Q: The target is a type I restriction modification DNA specificity domain-containing protein from Campylobacterales, possibly just one domain of it: MKGTGDIPYIRVKDIVNWQPYIDITSLIPNEEYERLYNVKKSLKPKDILYVSRGSYRIGSVAMVSPYDGKMLLTREIIIIRMKDEQNNYGITPEYLLYALSHRFVWEQTKNKVFYEPCLPNIDDRWQEILIPIPNDKKIYESIKRNVAGIIKQQWNSKQNLSLLREEHDVFLV

The starting design is a 63-residue minibinder: MTEDEAILAAFIDDDDPVRLLRLVPDPDDPGEATVEQLDDGEDAEEYREEFRRIVREYLRRRR

Predicted complex (target, then binder):
């Protein structure tokens, strides 16, 4: 029931430039959202969205912003959420976003792709990807700061567009 | 050395052990994933050896 409702339906093609793209022509009714998706799968800011099958975009990632609201994800998209526990490596969602996007990690993903039968898939092989953390503390912290800065700019843009829509009769996609 | 090369240099640098992560299923939320830090357990060196193999192949292809 695409295009008839209030809740964005997020497809693989909507995972672009580290953002879930909200396509207002791809909305579903709130009733359908509630039927298909339970409370345990509610998205939180800084969740990482990872494409696991169904496109040459396998391995693509995005980060959920505080301005994205409710969204229904196609089942080809996995939610990666860091747990609130001891973190000896100083891992942040920002670093994970960067690392999964690095060509070295991307190539590991691409080497695991198979077709079932016509659509690409990696099944549970996303667990086989090895993600390194730089030993150089200055470089590691620089990466985290740089990504956080980029994300903040993207979030500011989303917030400003949201305010514009509310304060002006502007249709934005 | 670029920041890009710094990640890969973690395996070329003999002074420090490589620190690795992997994605794992979230035991509390089936169908979702979380991150696992690979520590100094019995399997840690196996992961480091596999990672070194992958890095060498990657660098060889880029030449």
């Amino acid at each position: 029931m695409k295009g008839t409702g209030d809740i964005p339906y997020i497809r693989v093609k909507d995972i672009v430039n580290w953002q879930p793209y909200i396509d207002i022509t791809s909305l579903i009714p709130n009733e359908e959202y509630e039927r298909l998706y339970n409370v345990k799968k509610s998205l939180k800011p800084k969740d990482i969205l990872y494409v696991s099958r169904g496109s040459y975009r396998i391995g693509s990632v995005a980060m959920v912003s505080p301005y994205d609201g409710k969204m229904l994800l196609t089942r080809e998209i996995i939610i990666i959420r860091m747990k609130d526990e001891q973190n000896n490596y100083g891992i942040t969602p920002e670093y994970l976003l960067y690392a999964l996007s690095h060509r070295f990690v991307w190539e590991q993903t691409k080497n695991k792709v198979f077709y079932e039968p016509c659509l690409p898939n990696i099944d549970d092989r996303w667990q086989e990807i090895l993600i390194p953390i730089p030993n150089d503390k200055k470089i590691y912290e620089s990466i985290k700061r740089n990504v956080a800065g980029i994300i903040k700019q993207q979030w500011n843009s989303k917030q400003n567009l949201s305010l514009l829509r509310e304060e002006h009769d502007v249709f934005l996609v | 050395m670029t920041e890009d090369e710094a990640i890969l240099a973690a395996f070329i640098d003999d002074d420090d052990p490589v620190r690795l992560l992997r994605l794992v299923p979230d035991p509390d939320d089936p169908g979702e994933a979380t991150v696992e830090q690979l520590d100094d357990g019995e399997d840690a060196e196996e992961y480091r050896e596999e990672f070194r193999r992958i890095v060498r192949e990657y660098l060889r292809r880029r030449r």

What does the site look like?

A: The binder's two strands pair with target strands, the first along I131 to I133 and the second along I79 to R81. Its two helices rest against target residues including Y98, F104 and L130. All the structures and outcomes here are computed predictions, not measurements. Each round makes a substitution in the best design so far, called the reference.

Q: What happens with V24K? This valine in the binder's first strand only grazes target W126.

A: It ranks about level with the starting design, which remains the reference. The lysine brushes target W126 and Q127, probably too lightly to matter.

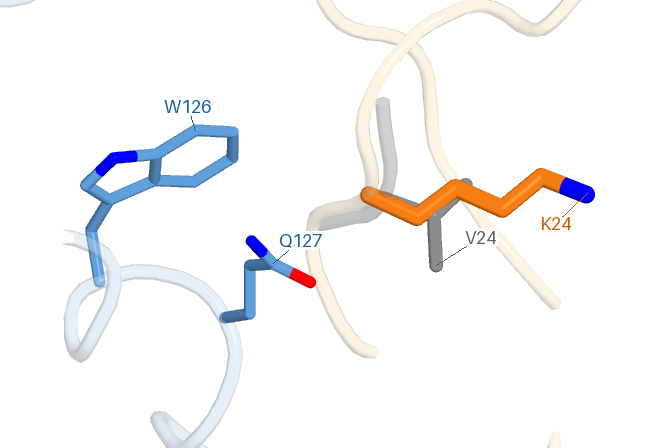
V24K beside target W126 and Q127, with the old side chain in gray, the new one in orange and target residues in blue. In every panel, a dashed line is a polar contact in that particular model; the text goes by what most predictions agree on, which may be fewer bonds.

Q: On the same strand, L21 lies against target Y89, I91, I131 and I133, and its backbone pairs with I131. What about L21F?

A: It is predicted to be tolerated, and the reference stands. Phenylalanine stops packing against target I131 but keeps the backbone pairing and the other neighbors, suggesting room for either hydrophobic shape.

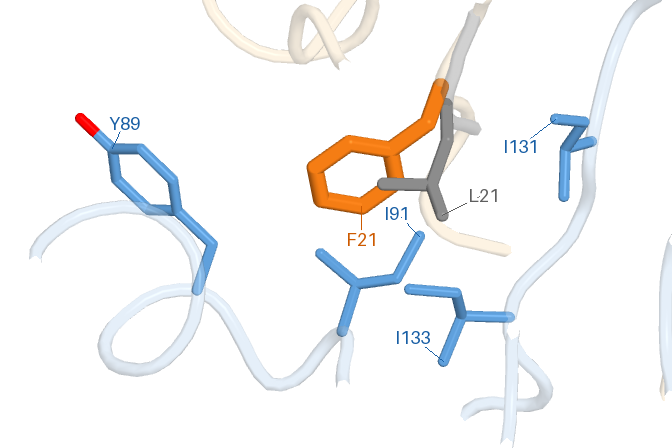
L21F with target Y89, I91, I131 and I133.

Q: L8, in the binder's first helix, touches target F104. How does L8A fare?

A: The ranking hardly moves, so leucine stays. Alanine still reaches target F104, which may be why the shorter side chain suffices.

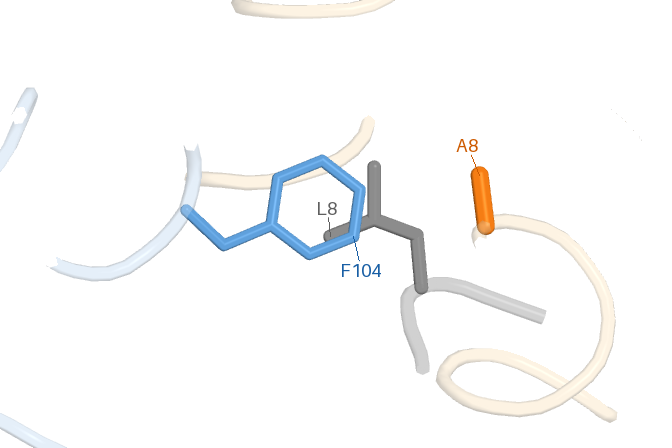
L8A next to target F104.

Q: Binder D4 rests against target H102 and hydrogen-bonds to it. What does D4S do?

A: The variant is predicted to bind about as tightly and is not adopted. Serine loses the hydrogen bond and only skims target H102, so that bond seems to contribute little.

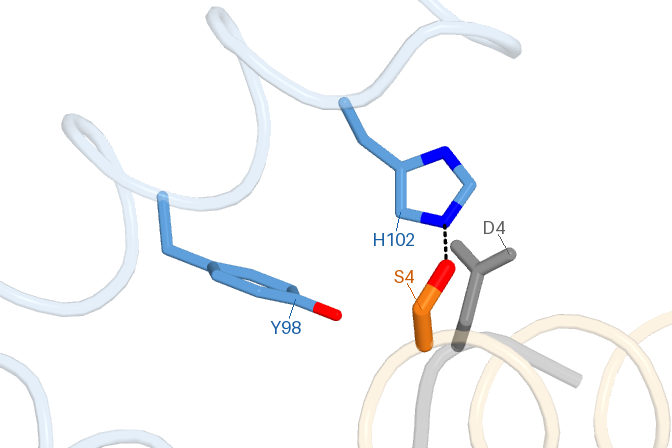
D4S with target Y98 and H102.

Q: Its neighbor E3 hydrogen-bonds to target S142. And E3H?

A: That ranks alongside the reference without replacing it. Histidine makes no lasting contact with the target, which suggests this polar link is dispensable too.

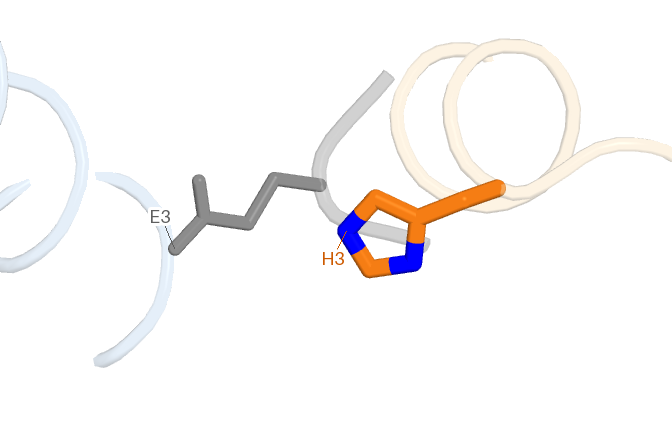
E3H, with the old binder overlaid on the new pose and no target residue near enough to draw.

Q: L23, in the binder's first strand, sits among target I80, W126 and I131. What comes of L23W?

A: It is predicted to bind far more weakly and is dropped. Tryptophan keeps those neighbors, reaches target L96 and Q127, and hydrogen-bonds to the backbone of target I129. However, binder P25 loses target W126, binder A33 loses target I80, and binder D28 loses its salt bridge to target K83. The bulky ring may be pushing the surrounding binder out of place.

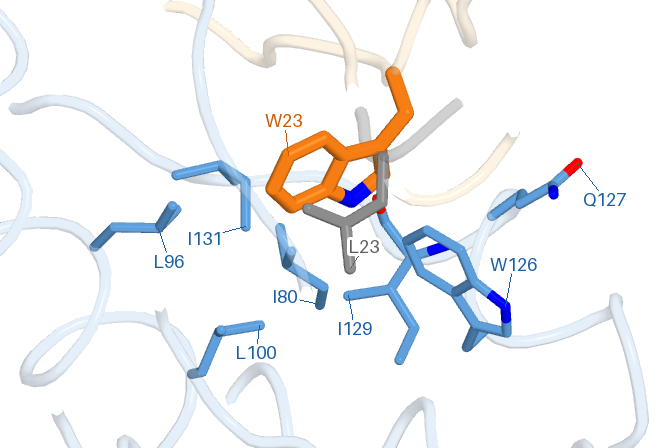
L23W among target I80, L96, L100, W126, Q127, I129 and I131.

Q: P30, in the loop between the binder's strands, has no stable contact with the target. What about P30I?

A: It is predicted to be tolerated, leaving the reference unchanged. Isoleucine finds no steady partner either. Binder G31 gains a backbone hydrogen bond to target I79, while the binder's D28 and A33 let go of target K83 and I80, respectively. These shifts may offset one another.

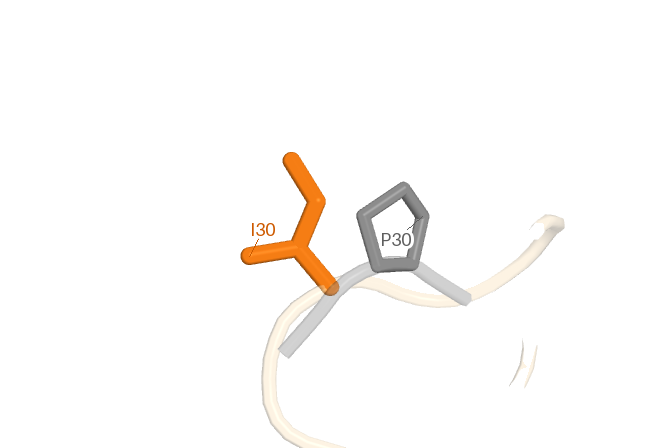
P30I, with no target residue close enough to be drawn.

Q: Binder R19 packs against target Y89 and I133, pairs with the I133 backbone, and hydrogen-bonds to the backbone of target P134. How does R19F compare?

A: It ranks about the same, and arginine stays. Phenylalanine gives up the bond to target P134 but preserves the packing and strand pairing, so the positive charge appears unnecessary.

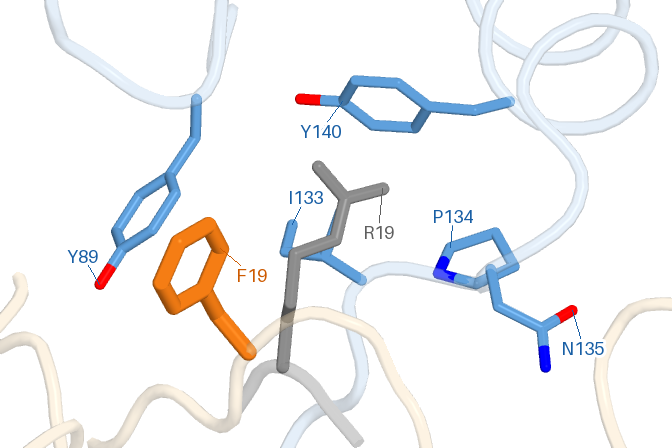
R19F with target Y89, I133, P134, N135 and Y140.

Q: Back at binder E3, with its hydrogen bond to target S142, what does E3T do?

A: Predicted binding is essentially unchanged, and the reference holds. Like histidine, threonine has no persistent target contact, again implying that little depends on this bond.

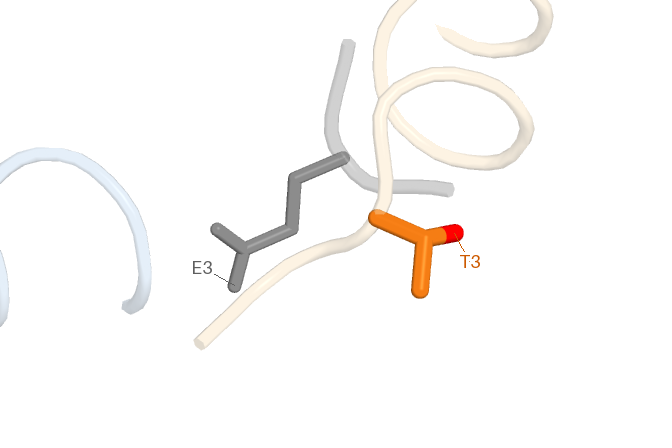
E3T, with the old binder laid over the new pose and no target residue within drawing range.

Q: Q37, in the binder's second strand, hydrogen-bonds to the target backbone at Q86, N88 and Y89 and touches target Y89 and I91. What happens with Q37Y?

A: It is predicted to bind more tightly and becomes the reference. Tyrosine trades those bonds for a hydrogen bond to target N87 and packs against target N87, Y89, I91 and I133. Its ring probably covers this largely hydrophobic patch better than a flexible, polar glutamine does.

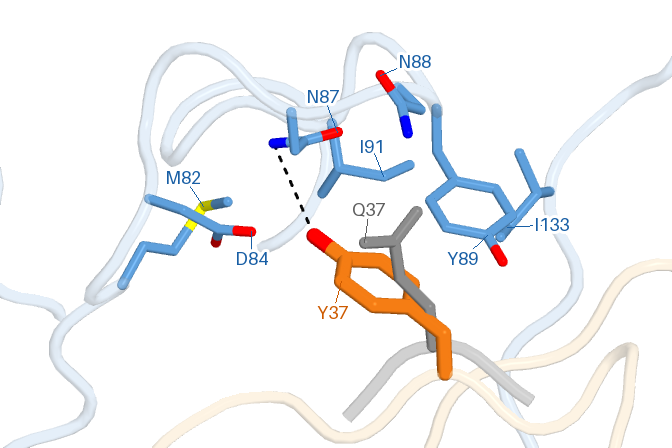
Q37Y with target residues including N87, N88, Y89, I91 and I133.

Q: With Y37 in place, what about V18P? This valine, just before the binder's first strand, makes no consistent target contact.

A: The substitution is predicted to be advantageous, so the reference now carries both Q37Y and V18P. Proline settles against target P132 and I133, while binder L20 loses its contact with P132. Because proline restricts the backbone, it may steady the entry to the strand as well as adding packing.

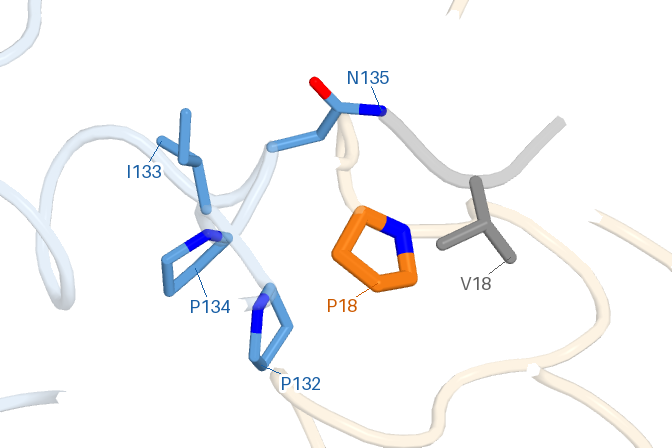
V18P beside target P132, I133, P134 and N135.

Q: In this reference, binder loop residue E32 leans on target K41 and forms a salt bridge with target R81. How does E32Y do?

A: It ranks about level and is not carried forward. Tyrosine lies against target K41, I79 and R81 and hydrogen-bonds to the backbone of target S42, perhaps making up for the lost salt bridge.

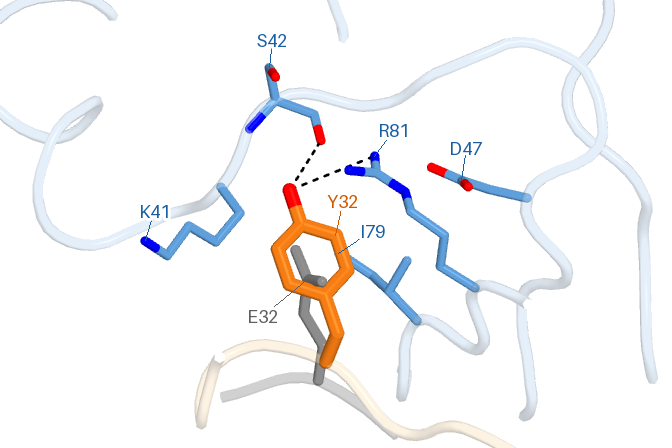
E32Y with target K41, S42, D47, I79 and R81.

Q: And E32D, which shortens the side chain meeting target K41 and R81 but keeps its charge?

A: It is predicted to be tolerated, with no change of reference. Aspartate forms its salt bridge with target K41 instead, packs against target K41 and I79, and hydrogen-bonds to the I79 backbone. This arrangement seems to serve about as well.

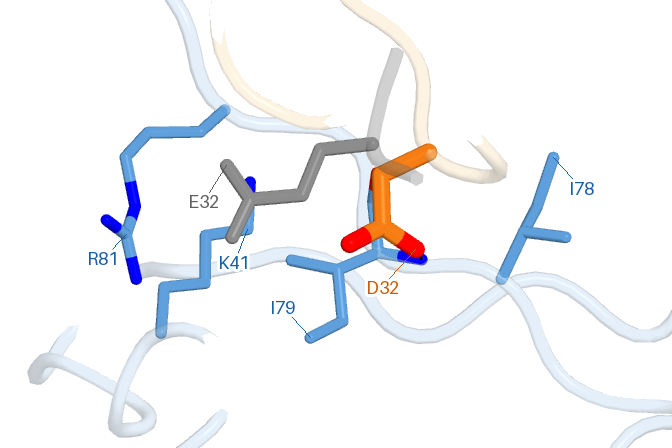
E32D with target K41, I78, I79 and R81.

Q: What if the same glutamate, beside target K41 and R81, gives way to phenylalanine in E32F?

A: That variant is predicted to bind about as tightly, so glutamate remains. The ring contacts target K40, K41, I79 and R81. Lysine and arginine offer both charged tips and long nonpolar stems, which may explain why acidic and aromatic residues do equally well here.

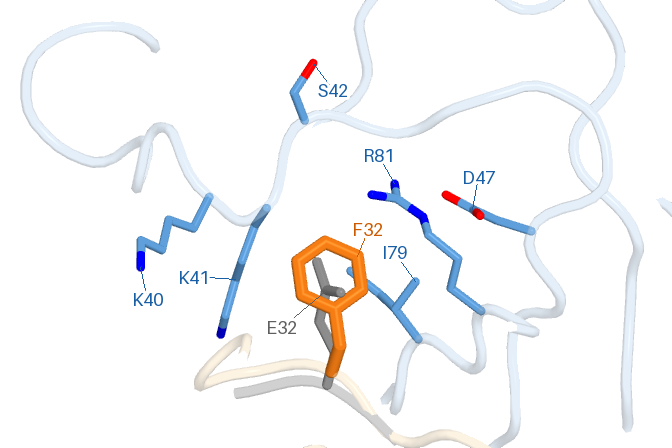
E32F with target K40, K41, S42, D47, I79 and R81.

Q: I7, in the binder's first helix, now nestles against target Y98 and I143. What is the effect of I7N?

A: It ranks lower and is set aside. Asparagine leaves both partners and only brushes target H102. Along the helix, binder E3 loses its bond to target S142, and binder A10 loses target I139. Hydrophobic packing at position 7 probably helps seat this helix.

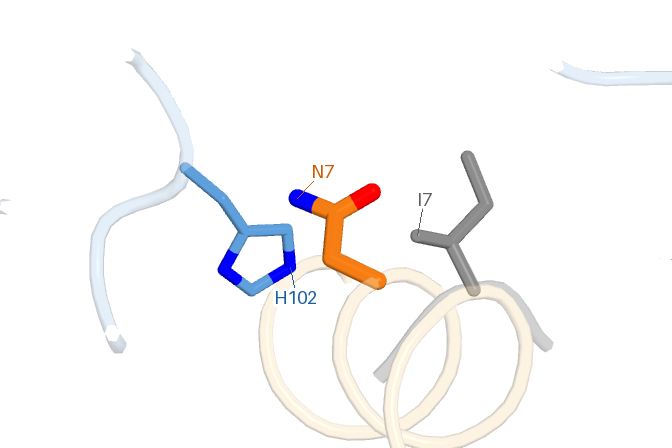
I7N near target H102, with the old binder overlaid on the new pose.

Q: How about I7D, replacing that same isoleucine against target Y98 and I143?

A: It is predicted to be severely damaging, so isoleucine stays. Aspartate rests on target H102 instead. The binder's E3 and A10 contacts vanish again, and binder I12 parts from target F104. A charge is generally harder to strip of water than a neutral amide, which could explain the larger penalty.

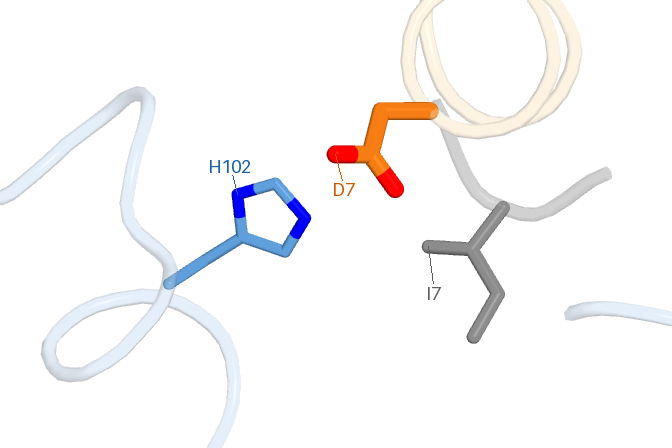
I7D near target H102, with the old binder superimposed on the new pose.

Q: Binder L23 still touches target I80, W126 and I131. What does L23Y do?

A: It ranks far lower, and the reference keeps leucine. Tyrosine retains those partners and adds target Y50, L100, Q127 and I129. Nothing is lost elsewhere, so the contacts alone do not explain the drop. Taken with tryptophan, the result suggests that this pocket accommodates large aromatic rings poorly.

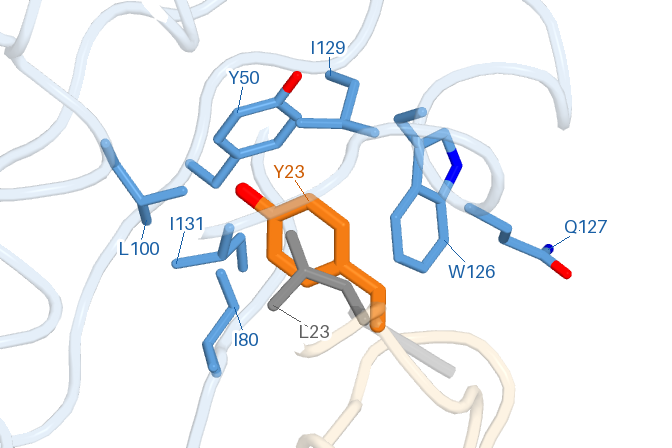
L23Y among target Y50, I80, L100, W126, Q127, I129 and I131.

Q: Where does that leave the design?

A: The best overall combines V18P and Q37Y. It ranks far higher than the start, and its interface is predicted with confidence. Its sequence is: MTEDEAILAAFIDDDDPPRLLRLVPDPDDPGEATVEYLDDGEDAEEYREEFRRIVREYLRRRR

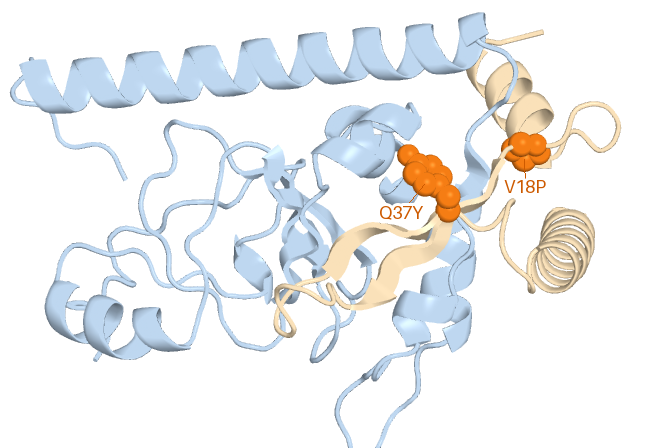
The whole final complex, with the target in pale blue, the binder in pale orange and the V18P and Q37Y side chains as orange spheres.

Q: What does this target want from a binder?

A: The predictions favor backbone pairing backed by well-fitted hydrophobic side chains. Binder R19 and L21 pair with target I133 and I131, and binder A33 with target I79 and R81. Beside that pairing, they favor proline at binder position 18, against target P132 and I133, and tyrosine at 37, against target Y89 and I133. The tyrosine's hydrogen bond to target N87 is absent from the final model, so packing is its likelier contribution.

They also favor keeping the binder's aliphatic L23, among target I80, W126 and I131, and its I7, against target Y98 and I143. Binder F11, F51, I54, V55 and Y58 gather around target F104, though no round tests them.

Binder positions 3, 4, 8, 19, 21, 24, 30 and 32 tolerate the substitutions tried without a clear gain. What to avoid is a large aromatic ring at 23, even one that touches more of the target, and a small polar or acidic side chain at 7.